# Side-chain preferences of a minibinder against an HTH cro/C1-type domain

The starting design is an 87-residue minibinder that rests two helices against an HTH cro/C1-type domain-containing protein.

Target sequence: MMKSHPHPGELLREDVLLPLGIEVTDAAQRLGMSRTALSRVINGHAGISPDLAIRLERAGVSTARFWMALQTNYELSRAEQRGQPAVQRLQAA

Starting binder sequence: SVTLAEIKTNMKSLFRLLLKVYKDHKQGILTDDIFDVIVSESLIAFSTYTGSDDPTEFVAAVEAAANDPDEDKDDDYMNAYLATLDQ

Predicted structure:
Amino acid sequence: MMKSHPHPGELLREDVLLPLGIEVTDAAQRLGMSRTALSRVINGHAGISPDLAIRLERAGVSTARFWMALQTNYELSRAEQRGQPAVQRLQAA
Amino acid sequence: SVTLAEIKTNMKSLFRLLLKVYKDHKQGILTDDIFDVIVSESLIAFSTYTGSDDPTEFVAAVEAAANDPDEDKDDDYMNAYLATLDQ
Repeated sequence: MMKSHPHPGELLREDVLLPLGIEVTDAAQRLGMSRTALSRVINGHAGISPDLAIRLERAGVSTARFWMALQTNYELSRAEQRGQPAVQRLQAA
Repeated sequence: SVTLAEIKTNMKSLFRLLLKVYKDHKQGILTDDIFDVIVSESLIAFSTYTGSDDPTEFVAAVEAAANDPDEDKDDDYMNAYLATLDQ
């Protein structure tokens, strides 16, 4: 049974912003983005972009590659859940 | 110049993030390959924030919190680790 993978933005909200007591407007300002853009990420309506991942690293929240790995895992999990057509190997031998 | 308070703030976030990663991995949410990358990146961040190459106490604290079923104690494990950063 495959478990549901949380959106990486939920991790940012629940395990970074909420425990630090930082309001979304203030966090967005510190991260150099609009409140609306950050809100979409933390509510699961947008992914963590490479730009945001770099800004999180510079803001002292792990590394950019940490966040990109979480996003990659989430996107691959979703693609696995959708299923794939029959795929032929590209190698001739 | 980096203050102890700044180090502790960064380490609080890192502790919580890595703890979540450990719990997700135990539940089968993260594959071993992704887990290894994320832990490795967390330890790079650890070295950057603390200036130390020895994450043993940090990792042990995260593991202890992840292995304790009482999630209300997670902050206790974190704060005990943070206290070791006092010089």

All structures and binding effects described here are computed, and would need testing by experiment.

On the binder's first helix, Leu17 lies against target Val16, Phe66 and Trp67, while Arg16 and Lys20 reach target Pro19 and Leu11, respectively. On its second helix, Ile38 meets target Phe66, Ala69 and Leu70, Glu41 hydrogen-bonds to target Thr63, and Tyr49 bonds to the backbone of target Gly60 and Ser62. Each candidate is made from, and compared with, the best design so far, called the template.

## 1. Candidate I34Q

Ile34, in the binder's second helix, rests against target Asn73. The I34Q form is predicted to grip the target far more tightly, and becomes the template. Gln34 keeps that contact and adds a hydrogen bond to target His5, suggesting that an amide suits these polar neighbours better than a hydrocarbon. Elsewhere, binder Lys12 gains a bond to the backbone of target Pro19.

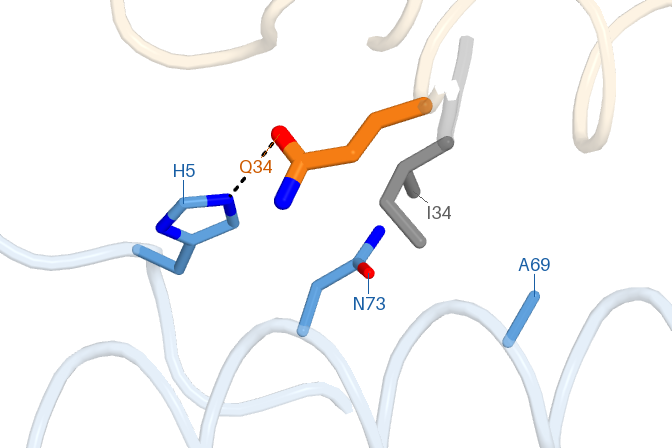
I34Q beside target His5, Ala69 and Asn73, with the old side chain gray, the new one orange and target residues blue. Throughout, dashed lines are the polar contacts of just the one model drawn; the text goes by what most predictions agree on, which may be fewer bonds.

## 2. Candidate Q34L/I38S

Binder Gln34 bonds to target His5, and Ile38, a turn further along, touches target Phe66 and Leu70. With Q34L/I38S, the binder is expected to bind more weakly than the template. Leu34 reaches target Ala69, Leu70 and Asn73 but gives up the hydrogen bond, while the small Ser38 retains only Phe66. Either loss could be responsible.

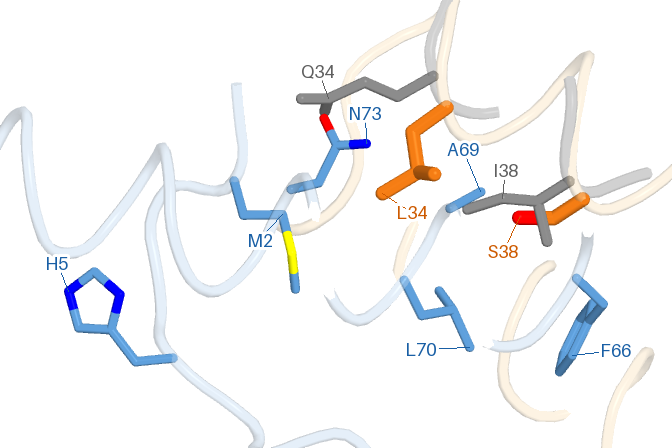
Q34L/I38S with target His5, Phe66, Ala69, Leu70 and Asn73.

## 3. Candidate R16Y/G28Y

In the template, first-helix Arg16 forms a salt bridge with target Asp15 and touches Pro19; binder loop residue Gly28 has no consistent partner. The computed effect of R16Y/G28Y is a large decrease in binding. No reliable bound arrangement emerges, so loss of the charge pair is only a possible cause, inseparable from the loop mutation.

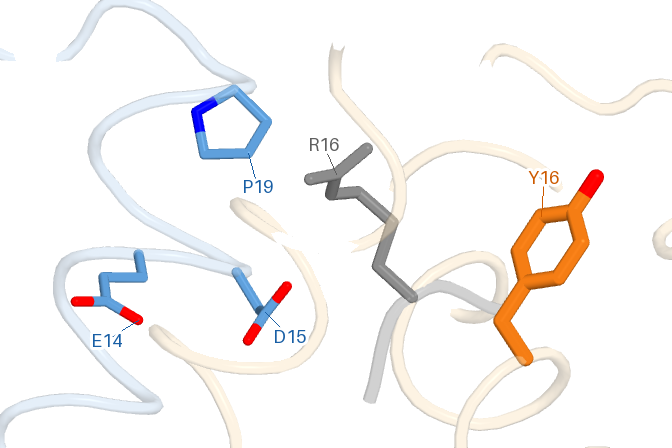
R16Y overlaid on the template's pose, near target Glu14, Asp15 and Pro19.

## 4. Candidate S13I/Q34E

Ser13, in the binder's first helix, grazes target Asp15, Val16 and Leu20, while binder Gln34 bonds to target His5. The S13I/Q34E form is predicted to hold about as tightly as the template, which is retained. Ile13 settles against Val16 and Leu20, and Glu34 preserves the His5 bond. Both mutations may be tolerated, or their effects may cancel.

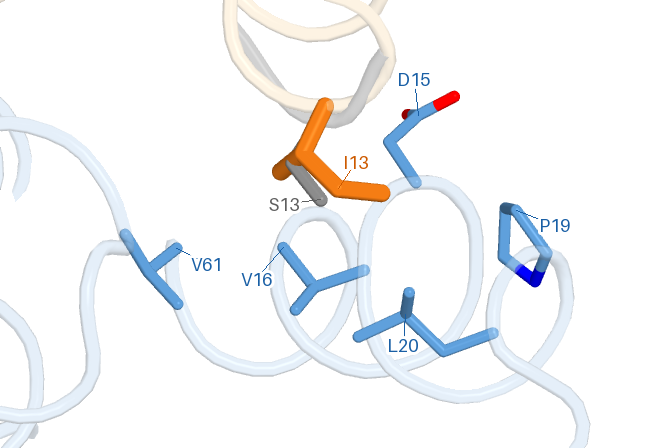
S13I among target Asp15, Val16, Pro19 and Leu20.

## 5. Candidate N10H/L17V

On the binder's first helix, Asn10 touches target Gly60, and Leu17 sits among target Val16, Phe66 and Trp67. N10H/L17V is modelled as binding much more weakly than the template, and cannot be placed with confidence. The shorter valine may underfill this hydrophobic site, although the histidine could also contribute.

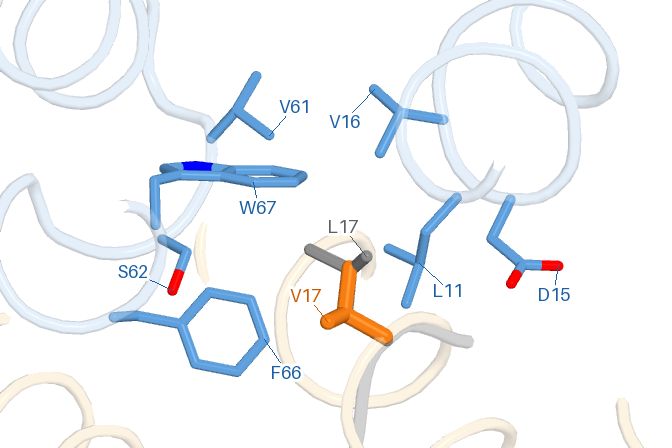
L17V facing target Leu11, Val16, Phe66 and Trp67.

## 6. Candidate K20Y

Lys20, on the binder's first helix, lies along target Leu11. For K20Y, predicted binding falls sharply. Tyr20 touches target Pro6 as well as Leu11, but binder Asn10 and Lys12 lose hold of target Gly60 and Pro19. A rigid, neutral ring probably fits less well than a flexible cation beside this acidic target helix.

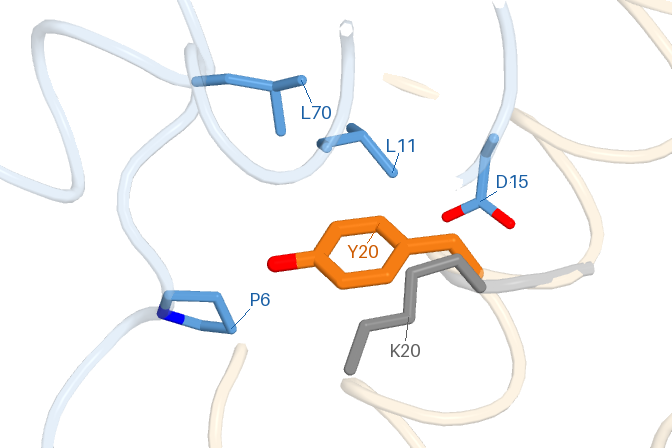
K20Y with target Pro6, Leu11, Asp15 and Leu70.

## 7. Candidate R16M

Binder Arg16 pairs with target Asp15 and leans on Pro19. The R16M form is expected to grip far less tightly. Methionine still touches both residues but cannot make a salt bridge. This suggests that positive charge matters here, in keeping with the R16Y/G28Y result.

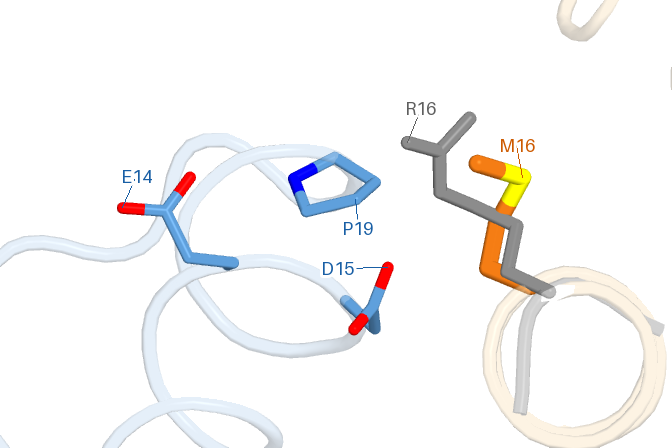
R16M beside target Glu14, Asp15 and Pro19.

## 8. Candidate S42M

Ser42, in the binder's second helix, only brushes target Ser62 and Phe66. With S42M, computed binding is much weaker than the template's. Met42 contacts Phe66, but binder Val21 loses that ring and binder Lys12 leaves target Pro19. The larger side chain may crowd an already occupied surface.

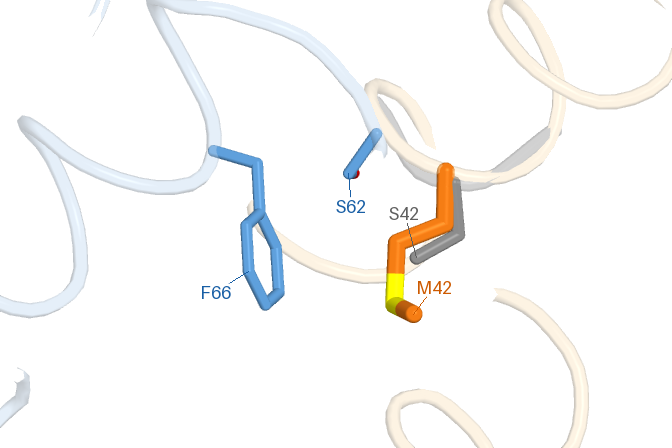
S42M next to target Ser62 and Phe66.

## 9. Candidate Y49N

Tyr49, in the binder's second helix, hydrogen-bonds to the backbone of target loop residues Gly60 and Ser62. Y49N brings a large decrease in predicted binding. Asn49 makes only a glancing contact with Gly60 and seems too short to keep those bonds, though this alone does not show that they are required.

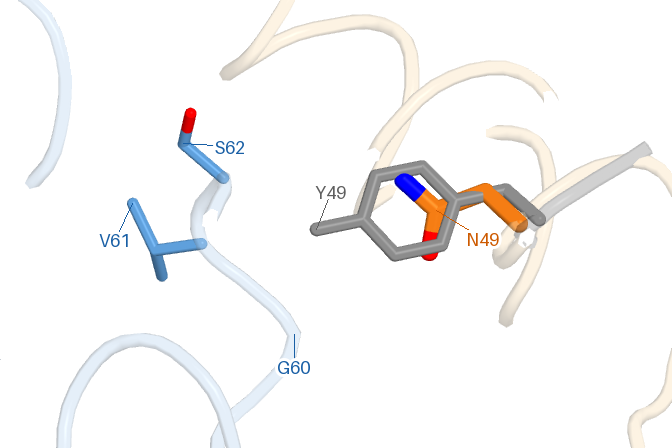
Y49N at target Gly60, Val61 and Ser62.

## 10. Candidate V21L/E41Q

Binder Val21, in the first helix, touches target Phe66; binder Glu41, in the second, bonds to target Thr63 and lies against Arg65 and Phe66. The V21L/E41Q form is predicted to hold far less tightly. Its position on the target is uncertain. Crowding at Phe66 and loss of negative charge near Arg65 are both plausible causes.

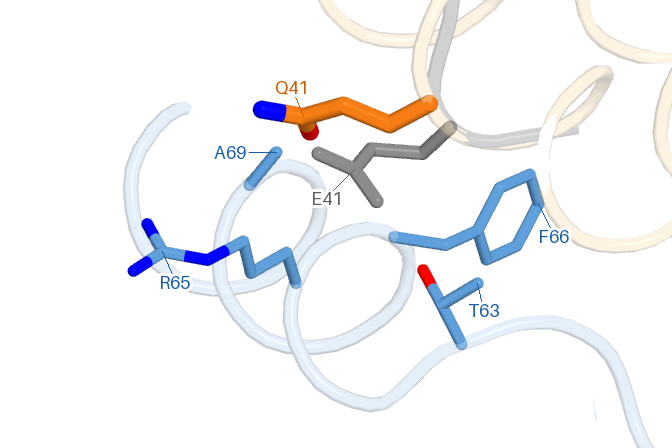
E41Q superimposed on the template's pose, with target Thr63, Arg65 and Phe66.

## 11. Candidate N10L/Y49Q

Binder Asn10 and Tyr49 both meet target Gly60, and the tyrosine also bonds to target Ser62. N10L/Y49Q is expected to bind much more weakly than the template. Leu10 still touches Gly60 and Gln49 bonds to its backbone, but the Ser62 bond disappears, as does binder Lys12's hold on target Pro19. Neither mutation can be blamed individually.

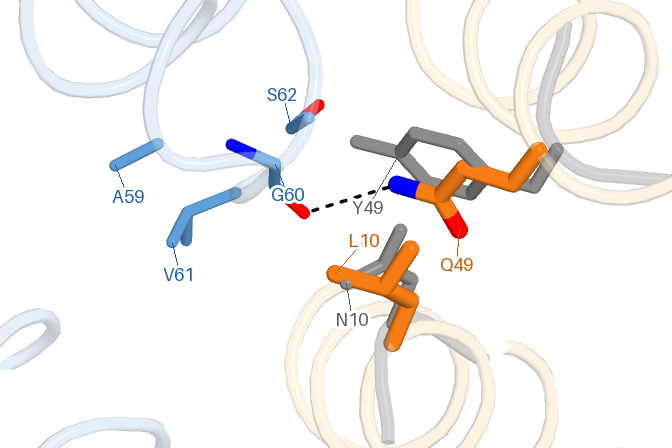
N10L/Y49Q around target Ala59, Gly60, Val61 and Ser62.

## 12. Candidate K20R/I38L

Binder Lys20 contacts target Leu11, and binder Ile38 contacts target Phe66 and Leu70. K20R/I38L produces a large increase in computed binding, and both mutations enter the template. Arg20 forms salt bridges with target Glu10 and Asp15, while Leu38 keeps the isoleucine's partners. Arginine's broad, charged tip spanning these carboxylates is an attractive explanation, but a better fit of leucine cannot be excluded.

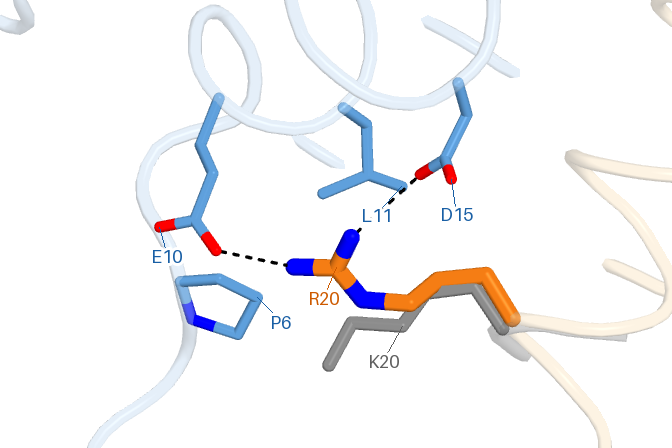
K20R with target Pro6, Glu10, Leu11 and Asp15.

## 13. Candidate L17F

Binder Leu17 is now surrounded by target Leu11, Asp15, Val16, Phe66 and Trp67. The L17F form is predicted to grip far less tightly, and yields no dependable model of the complex. Since phenylalanine is also hydrophobic, the likely difficulty is its size or shape.

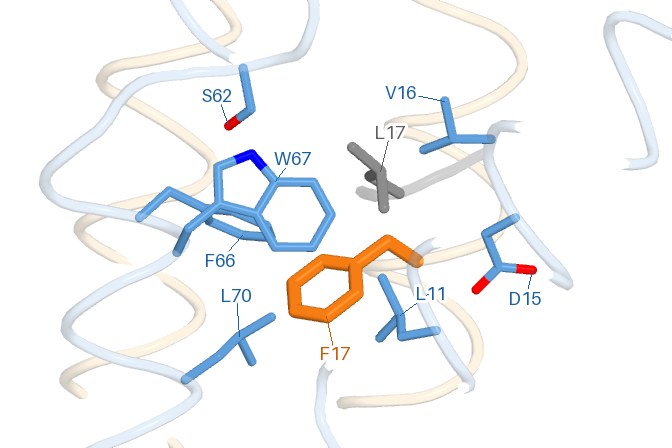
L17F among target Leu11, Asp15, Val16, Phe66 and Trp67.

## 14. Candidate Y49T

Binder Tyr49 still bonds to the backbone of target Gly60 and Ser62. Y49T is modelled as binding about as strongly as the template, which keeps its tyrosine. Thr49 has no persistent target contact, so those bonds appear dispensable, at least in this template. The contacts do not explain why threonine is tolerated when asparagine, in the earlier template, is not.

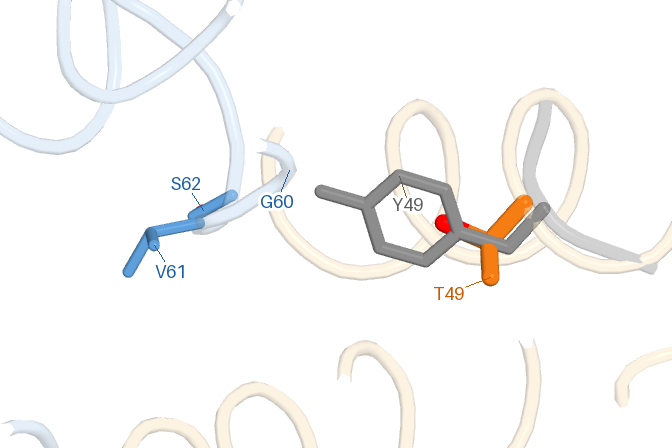
Y49T near target Gly60, Val61 and Ser62.

## 15. Candidate E41W

Binder Glu41 hydrogen-bonds to target Thr63, alongside Arg65 and Phe66. For E41W, predicted binding decreases. Trp41 stays against Arg65 and Phe66 without the hydrogen bond, and binder Arg16 loses its salt bridge to target Asp15. Aromatic bulk apparently does not compensate for these polar interactions.

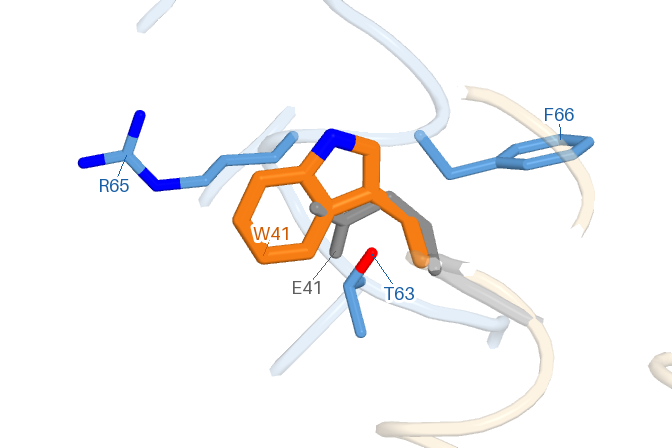
E41W beside target Thr63, Arg65 and Phe66.

## 16. Candidate L17K/L38F

Binder Leu17 occupies the site lined by target Val16, Phe66 and Trp67, and binder Leu38 touches target Phe66 and Leu70. The L17K/L38F form is expected to hold far less tightly. No trustworthy placement is found. Burying lysine's charge would probably be costly, and the larger Phe38 may add strain.

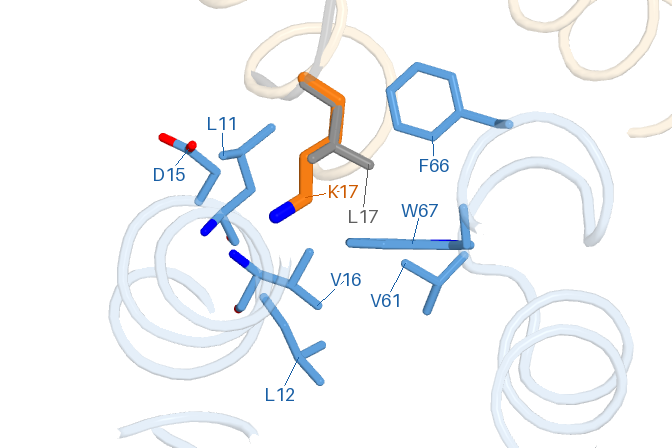
L17K overlaid on the template's pose, amid target Leu11, Val16, Phe66 and Trp67.

## 17. Candidate V2L/D24L

Val2, in the binder's N-terminal loop, has no regular target partner, and first-helix Asp24 just skims target Pro6. V2L/D24L is predicted to bind more strongly than the template, and replaces it. Leu24 rests on Pro6, whose nonpolar ring plausibly prefers leucine to a carboxylate. Leu2 makes no lasting contact, although an indirect contribution remains possible.

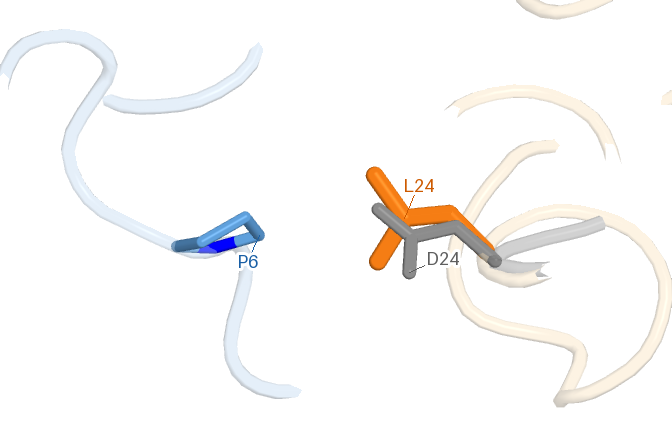
D24L next to target Pro6.

## 18. Candidate N10Y/G28Q

Binder Asn10 touches target Gly60, and binder Gly28 lightly brushes target Lys3. N10Y/G28Q leaves computed binding essentially unchanged, and is not carried forward. Tyr10 extends to target Ala59, Gln28 remains marginal, and binder Thr9 loses contact with target Leu20. These peripheral changes may offset one another.

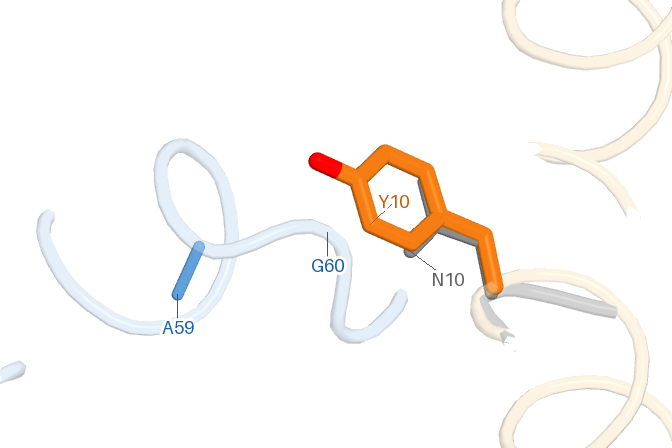
N10Y beside target Ala59 and Gly60.

## The final design and what the target favors

The best design carries V2L/K20R/D24L/I34Q/I38L and is predicted to bind far more strongly than the starting design.

Final binder sequence: SLTLAEIKTNMKSLFRLLLRVYKLHKQGILTDDQFDVLVSESLIAFSTYTGSDDPTEFVAAVEAAANDPDEDKDDDYMNAYLATLDQ

Its interface is modelled with confidence, though some polar contacts differ from earlier models. Binder Gln34 now bonds to target Asn73 rather than His5. Binder Arg20 forms salt bridges with target Glu10, Glu14 and Asp15, while binder Arg16 touches Asp15 without one.

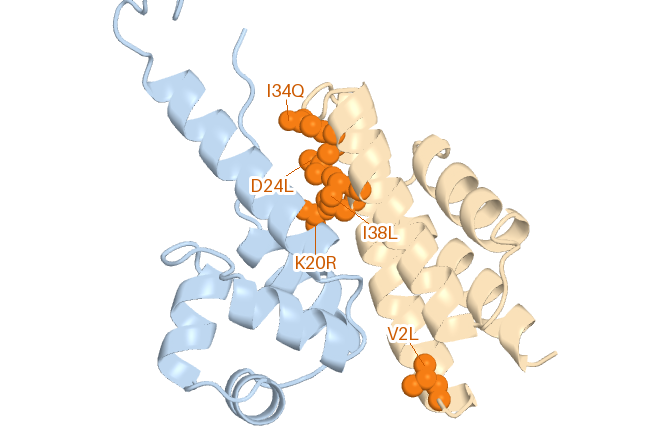
The final complex, with the target pale blue, the binder pale orange and side chains that differ from the start as orange spheres.

The predictions favor a closely fitted aliphatic core: binder Leu17 against target Val16, Phe66 and Trp67, supported by binder Val21 and Leu38 around Phe66. Beside it, they favor arginines at binder positions 16 and 20 facing the acidic helix, a hydrogen-bonding residue such as glutamine at 34, glutamate at 41 near target Thr63 and Arg65, and leucine at 24 against target Pro6. The evidence for binder Arg20, Leu24 and Leu38 comes only from paired mutations.

Binder position 49 accepts tyrosine or threonine, whereas candidates carrying asparagine or glutamine there fare poorly. The predictions also argue against changing size or adding charge at position 17, removing the charge at 16, placing aromatic rings at 20 or 41, and adding bulk at 42.